The site on this OsmC family peroxiredoxin, from a Schekmanbacteria bacterium, is mostly loop, rich in carboxylates and sparing with hydrophobic surface. An antibody Fv binding here has to compensate polar groups for the water it strips from them. All structures and binding outcomes below were computed, not measured.

Target: MEVKRRLAMKIIYNGKKEFTVNVRNHSFTVDQPVDNGGENKGPTPPEIFAASLGTCIGVYVASYCNTKGIKTEGLMFDVDWKFSEEHEKIEEISVKIFMPDESYKAREKAILRVAEHCLIHNTITGNPKIDLSINKKQEA

Starting Fv: VH: EVQLVESGGDLVKPGGSLRLSCVASGFTFNNYAMSWVRQIPEKRLEWVATITDNGDDTYYVDAVKGRFTISRDNAKNTLYLQMNSLRAEDTAIYYCTRNHRYTIGLEYWGQGTLVTVSS VL: EIVMTQTHKFMSTSVGDRVNITCKASQDIGDDFAWYQQKPGQAPKLLIYWASKLATGVPSRFSGSGSGTDFTFTISSLEPEDVAVYYCQQTEIPKTFGGGTKLEIK

A model of the two together, with the target as the first chain:
């Protein structure tokens, strides 16, 4: 293969525990608390992972509610997670959906079903293949 | 099972030195920042020092700066506290603690080792 | 230095009752805050981190709330094994602990 194809995002190491993530025209910092060797300049990898699930659920829930005339102004989500005992993985993720009024009640089960079919939920439960390779950076 | 076992506490005269050790088992030691916390006889807890997972950064409470040195040997799964120029107010039970990975808090604590500084 | 104040050094409560232990920080610390339990003759044990998140293996009757300067630790229904001293901590460097609240059974 003559030409390496770029991934959809580029992650650049800045020292210690800090990374810059570039995806399309967006840039953000991932870091860790000072106790863990970081400088607390951004969310941690587990926090980004939890946020991806929470916002994915959020998109699906909001879209469904808007289609059904369920009020969405003030829609909010709390995302909590627990590490396994050895901190090898996130063992539990809890997403609480806070509706702005009671207009959702006739469709509560449908809202939860829509949330459970979001892309990130399906990805987590589907055991995606993860391929790793080591390559020399082209322009040192 | 996570275990932290401290040793090296002793009776020492003011101005003396001690080296505390903490041997860790049941987890991947070099993935975690580690701390020392002391508890004075009136039961007050005082954070003493923290060292990052690879040992590159160290932090101390002001009362011990210049006198105490936290270090680690990741090949031996061991945390150290070198205590020099000891004072009576350094008398305490010294706990080895494992920092919470990716977040905050002192997640696991050893049994402690008693340091007594008395003439 | 950020001073953590636990106003009540002692509390006495009946088994099955709700317990609230308070802690105040001398300045806004957001949620960089933890609670510890120390039973007689034992080392402290982390119960709550980030002001409200339960540590691994901690019973659900324990909870934490608050942010900024005012924090509360709650036991929803006191059990005999909950007799201990409870310490709050702000977790930024330099880290500081509250003076502790000893919880006893009536």
């Amino acid at each position: 293969m003559e030409v390496k194809r770029r991934l959809a995002m580029k992650i650049i190491y800045n020292g210690k525990k800090e990374f810059t993530v570039n995806v399309r025209n967006h840039s953000f910092t991932v870091d860790q608390p000072v106790d863990n060797g970081g400088e607390n300049k951004g969310p941690t990898p587990p926090e980004i992972f939890a946020a991806s699930l929470g916002t994915c659920i959020g998109v699906y829930v909001a879209s469904y509610c808007n289609t059904k005339g369920i009020k969405t102004e003030g829609l909010m989500f709390d995302v909590d997670w627990k590490f396994s005992e050895e901190h090898e993985k996130i063992e539990e993720i809890s997403v609480k959906i806070f509706m702005p009024d009671e207009s959702y009640k006739a469709r509560e089960k449908a809202i939860l079903r829509v949330a459970e079919h979001c892309l990130i939920h399906n990805t987590i439960t589907g055991n995606p293949k993860i391929d790793l390779s080591i390559n020399k950076k082209q322009e040192a | 099972e996570v275990q932290l076992v401290e040793s090296g506490g002793d009776l020492v005269k003011p101005g003396g030195s001690l080296r505390l050790s903490c041997v860790a088992s049941g987890f991947t030691f070099n993935n975690y920042a580690m701390s020392w916390v002391r508890q004075i006889p009136e039961k007050r807890l005082e954070w003493v020092a923290t060292i990052t997972d690879n040992g590159d950064d160290t932090y101390y409470v002001d009362a011990v700066k210049g006198r105490f040195t936290i270090s680690r040997d990741n090949a031996k799964n061991t945390l150290y506290l070198q205590m020099n120029s000891l004072r009576a107010e350094d008398t305490a039970i010294y706990y080895c603690t494992r920092n919470h990975r990716y977040t905050i808090g002192l997640e696991y604590w050893g049994q402690g080792t008693l340091v007594t500084v008395s003439s | 230095e950020i001073v953590m104040t636990q106003t009540h050094k002692f509390m006495s409560t009946s088994v099955g009752d709700r317990v609230n232990i308070t802690c105040k920080a001398s300045q806004d610390i957001g949620d960089d805050f933890a609670w510890y339990q120390q039973k007689p003759g034992q080392a402290p044990k982390l119960l709550i981190y980030w002001a409200s998140k339960l540590a691994t293996g901690v019973p659900s009757r324990f909870s934490g709330s608050g942010s900024g300067t005012d924090f509360t630790f709650t036991i929803s229904s006191l059990e005999p094994e909950d007799v201990a001293v409870y310490y709050c901590q702000q977790t930024e460097i330099p880290k500081t602990f509250g003076g502790g609240t000893k919880l006893e059974i009536k």

Binder residues are marked HC or LC and numbered sequentially along each chain; unmarked residues are the target's.

## Candidate 1

HC T50→R replaced a residue grazing D35, and LC K95→N removed a salt bridge to the same aspartate. The variant's predicted affinity decreased. No reliable pose emerged, but lost charge pairing or crowding by arginine could be responsible.

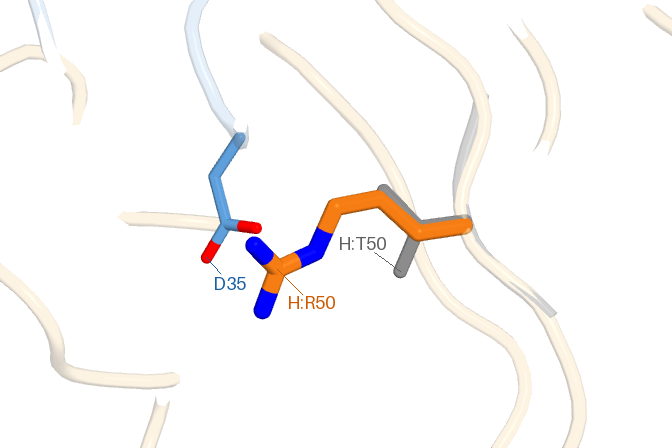
HC T50→R near D35, overlaid on the earlier pose, with the old side chain gray, the new orange and target residues blue. Each close-up shows one of several predicted models, with close polar atoms joined by dashes; the text follows the consensus of the predictions, so the two can differ.

## Candidate 2

HC D53→Y gave up a salt bridge to K17, while HC T103→A changed a residue whose backbone hydrogen-bonded to N36. The pair was predicted to make a looser binder than the current lead. Its placement was uncertain, and since alanine retains the backbone groups, the cause was unclear.

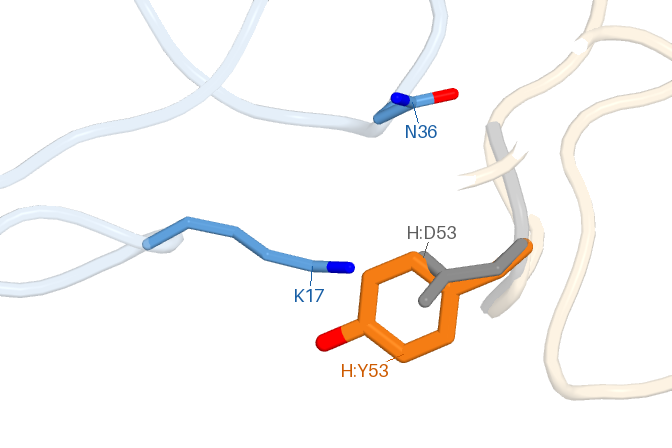
HC D53→Y with K17 and N36.

## Candidate 3

HC T50→S, HC R98→F and HC Y108→N altered light contacts with D35, H87 and E85, respectively. As modelled, the variant probably bound worse. It had no dependable pose, and such marginal contacts hardly explained the loss.

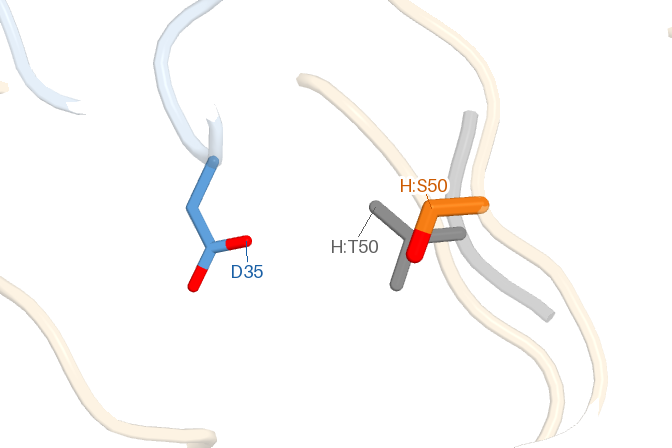
HC T50→S beside D35.

## Candidate 4

HC F27→I changed a residue brushing E86, and HC R101→L one brushing N36 and H87. The modelled pair appeared to leave binding unaffected and was not kept. Isoleucine rested against E86 and leucine against H87, but HC H100 lost its packing with F83, so gains and losses may have cancelled.

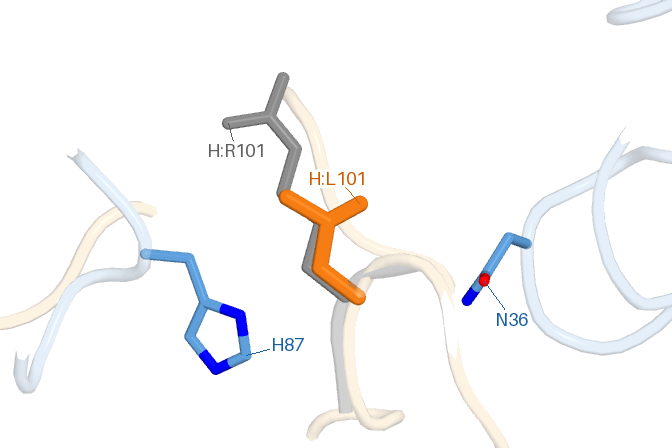
HC R101→L with N36 and H87.

## Candidate 5

HC N99→R replaced a hydrogen-bond partner of D35, LC K53→R a salt-bridge partner of D80, and LC I93→L a residue skimming V34 and D35. Introducing them lowered predicted binding. The geometry was unresolved, though arginine may have been too large at HC 99 despite its complementary charge.

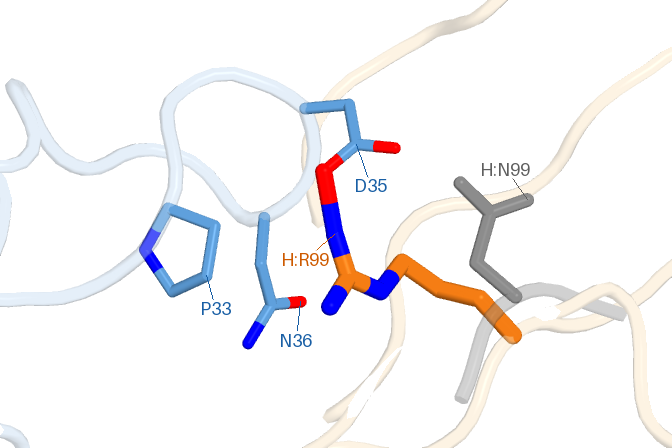
HC N99→R with P33, D35 and N36.

## Candidate 6

HC Y32→F removed a hydroxyl from a residue hydrogen-bonded to the E86 backbone. With it came HC T103→S, at the backbone contact with N36, and LC K53→S, at the D80 salt bridge. Computed affinity was maintained, and the current lead stayed. Phenylalanine lay against E86 and H87, and HC S103 hydrogen-bonded to D35, perhaps offsetting the lost bridge.

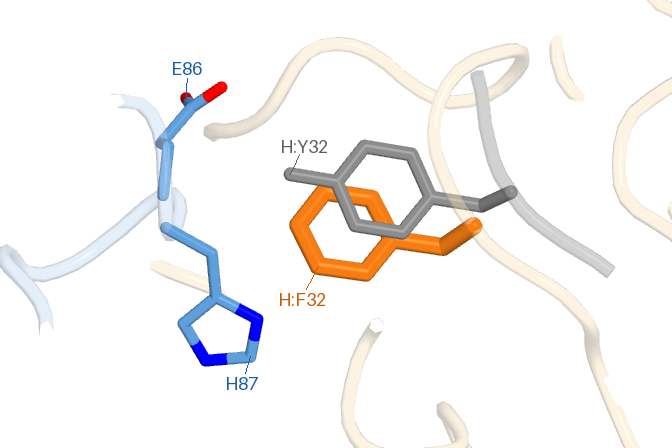
HC Y32→F with E86 and H87.

## Candidate 7

HC N99→H, LC I93→R and LC K95→Y replaced, respectively, a hydrogen-bond partner, a glancing neighbour and a salt-bridge partner of D35. Together they were expected to loosen binding. No trustworthy pose resulted; three bulkier side chains plausibly disrupted the arrangement around that carboxylate.

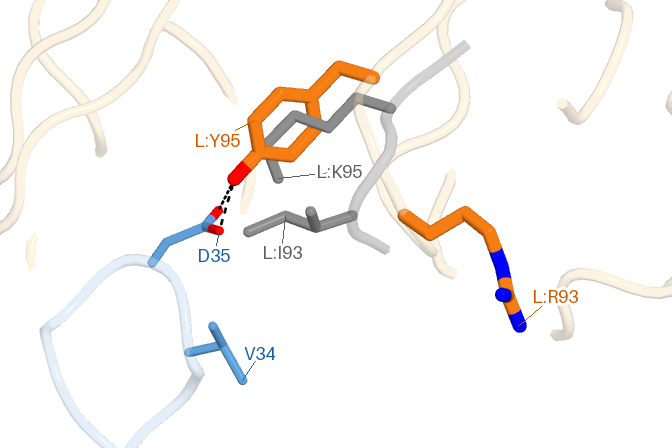
LC K95→Y and LC I93→R with V34 and D35.

## Candidate 8

HC Y32→F and HC D53→Y revisited the E86 backbone bond and the K17 bridge, alongside HC D56→K, where there was no persistent contact. The variant bound about equally in the prediction and was set aside. Phenylalanine again met E86 and H87, but tyrosine only grazed K17 and N36, and the bridge from HC D57 to K16 disappeared, suggesting an even trade.

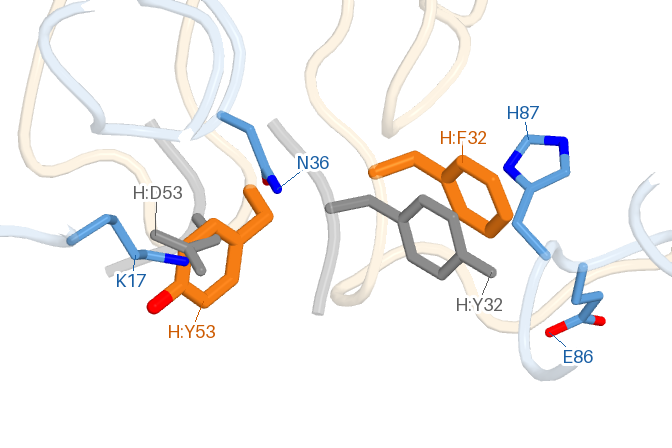
HC Y32→F and HC D53→Y with K17, N36, E86 and H87.

## Candidate 9

HC D53→Q neutralised the partner of K17, and HC Y59→E removed a ring lying against V34. In the model, this appeared to impair binding. The complex could not be placed confidently, but a carboxylate would be a poor neighbour for valine.

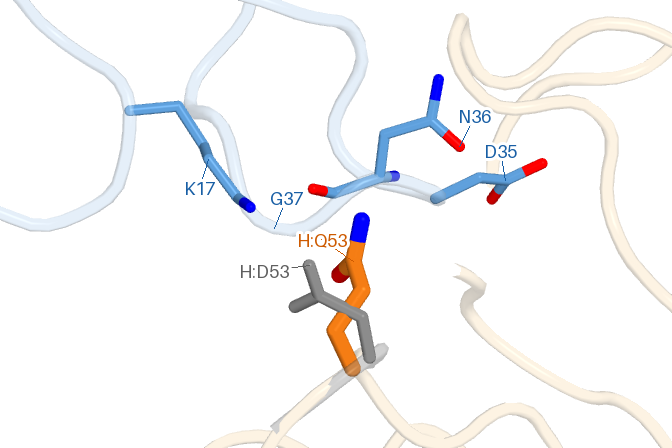
HC D53→Q, overlaid on the earlier pose, with K17, D35, N36 and G37.

## Candidate 10

HC Y32→F, at the E86 backbone bond, was combined with HC R101→K, where arginine brushed N36 and H87, and HC I104→T, where isoleucine made no lasting contact. Introducing these raised predicted binding, and the variant became the current lead.

Phenylalanine packed against E86 and H87, lysine lay along H87 with a backbone hydrogen bond, and threonine reached P33 and D35. HC R98 also gained a salt bridge to E85. Because the phenylalanine had appeared in two neutral candidates, the CDR-H3 replacements may have improved the fit, though neither was tested alone.

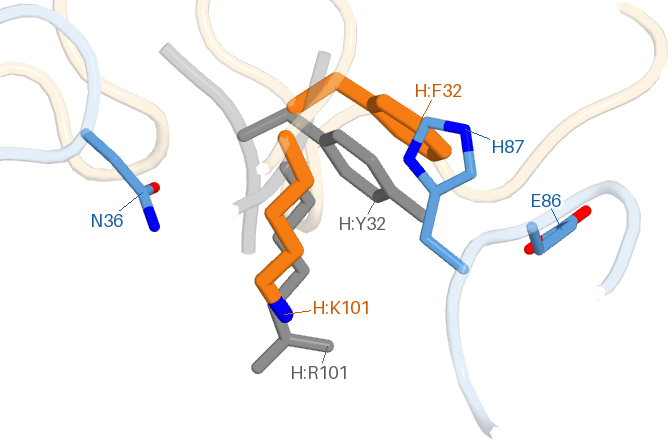
HC R101→K and HC Y32→F with N36, E86 and H87.

## Candidate 11

HC D57→E lengthened the salt-bridge partner of K16, and HC N99→T replaced the amide bonded to D35. Predicted affinity held steady, and neither replacement was retained. Glutamate preserved the bridge while threonine packed against D35, suggesting that a small residue could manage without that hydrogen bond.

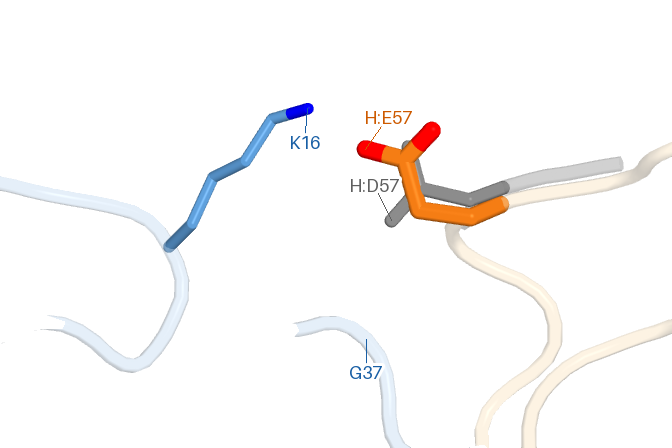
HC D57→E with K16 and G37.

## Candidate 12

HC D53→Y and LC K53→G replaced residues that, in the current lead, only skimmed N36 and D80, respectively. The pair was predicted to make a tighter binder and was carried forward. Tyrosine settled against K17, while glycine made no stable contact. With both original salt bridges already absent, the ring probably added packing at little cost, which may explain why it fared differently in candidates 2 and 8.

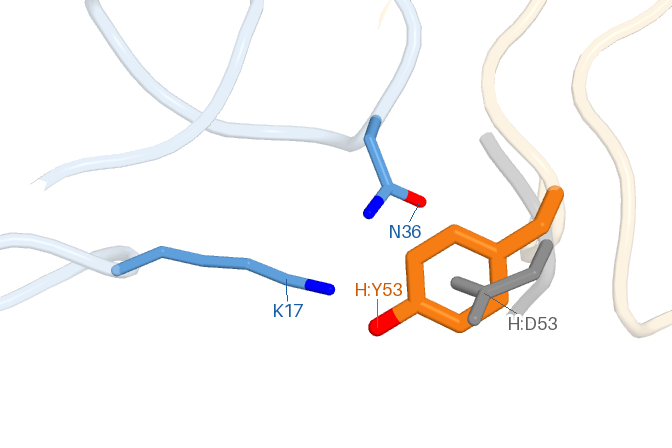
HC D53→Y with K17 and N36.

## Candidate 13

HC N99→R and HC E107→Y replaced hydrogen-bond partners of D35 and H87. By the calculation, the variant probably bound far worse. There was no credible pose to inspect, but added bulk may have disturbed both target loops at once.

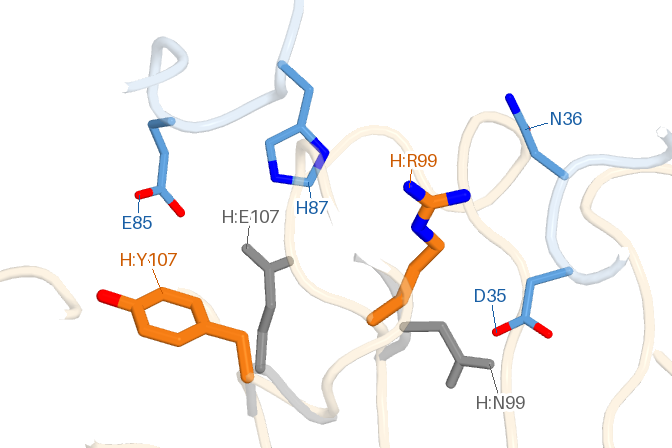
HC N99→R and HC E107→Y, overlaid on the earlier pose, with D35, N36, E85 and H87.

## Candidate 14

HC N31→K and LC E92→K changed residues in faint contact with E86 and N40, respectively. The modelled pair appeared to enhance binding, and both joined the current lead. HC K31 formed a salt bridge with E88, whereas LC K92 still only brushed N40. The bridge was the visible explanation, although both replacements could have improved attraction to this acidic surface.

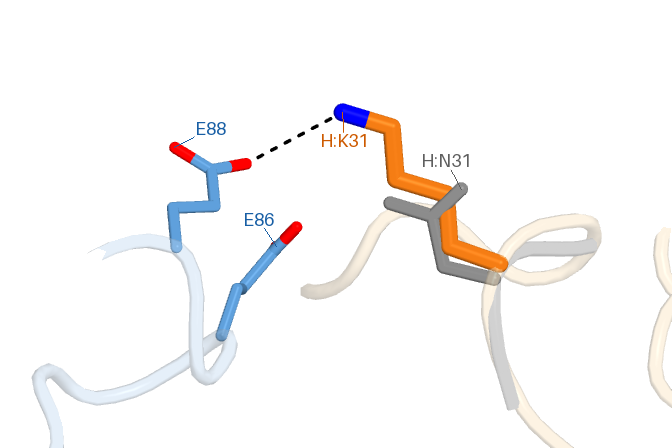
HC N31→K with E86 and E88.

## Candidate 15

HC K31→R changed the new partner of E88, while HC A33→Y and HC N99→L replaced residues that respectively packed against and hydrogen-bonded to D35. Introducing them sharply lowered predicted binding. The pose was indeterminate, but larger, greasier side chains may have crowded the aspartate.

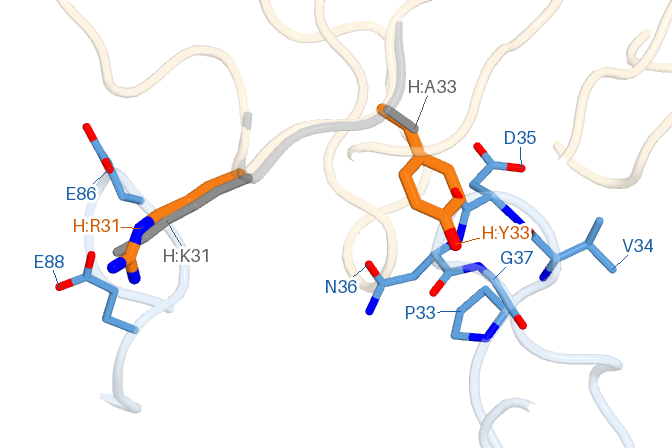
HC A33→Y and HC K31→R, overlaid on the earlier pose, with P33 through G37, E86 and E88.

## What the target wants

Candidate 14 was the best design, carrying HC N31→K, HC Y32→F, HC D53→Y, HC R101→K, HC I104→T, LC K53→G and LC E92→K. Its predicted binding was far better than the starting Fv's, with moderate confidence in the interface.

Final Fv: VH: EVQLVESGGDLVKPGGSLRLSCVASGFTFNKFAMSWVRQIPEKRLEWVATITYNGDDTYYVDAVKGRFTISRDNAKNTLYLQMNSLRAEDTAIYYCTRNHKYTTGLEYWGQGTLVTVSS VL: EIVMTQTHKFMSTSVGDRVNITCKASQDIGDDFAWYQQKPGQAPKLLIYWASGLATGVPSRFSGSGSGTDFTFTISSLEPEDVAVYYCQQTKIPKTFGGGTKLEIK

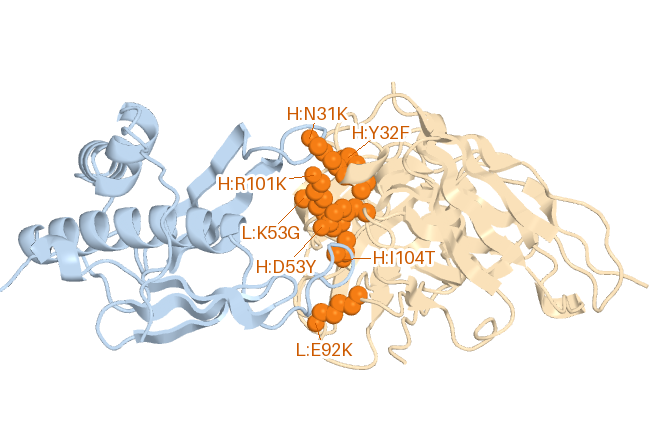
The final complex, with the target pale blue, the binder pale orange and the changed side chains as orange spheres.

The predictions favored a grip on two loops. Around D35, they preferred compact side chains at HC 33, HC 99 and HC 104, with LC K95 supplying the countercharge. Along E85 to E88, they favored cations at HC 31 and HC 98 for the glutamates, with HC F32, HC H100, HC K101 and HC E107 surrounding H87. Aromatic rings covered the available nonpolar surface: HC Y53 against K17, HC Y59 against V34, and HC Y102 and LC W50 around F83. Either acid at HC 57 served K16, and the D80 bridge was dispensable.

The changes to avoid, judging from combined replacements, were extra bulk beside D35, loss of LC K95 and an acid facing V34.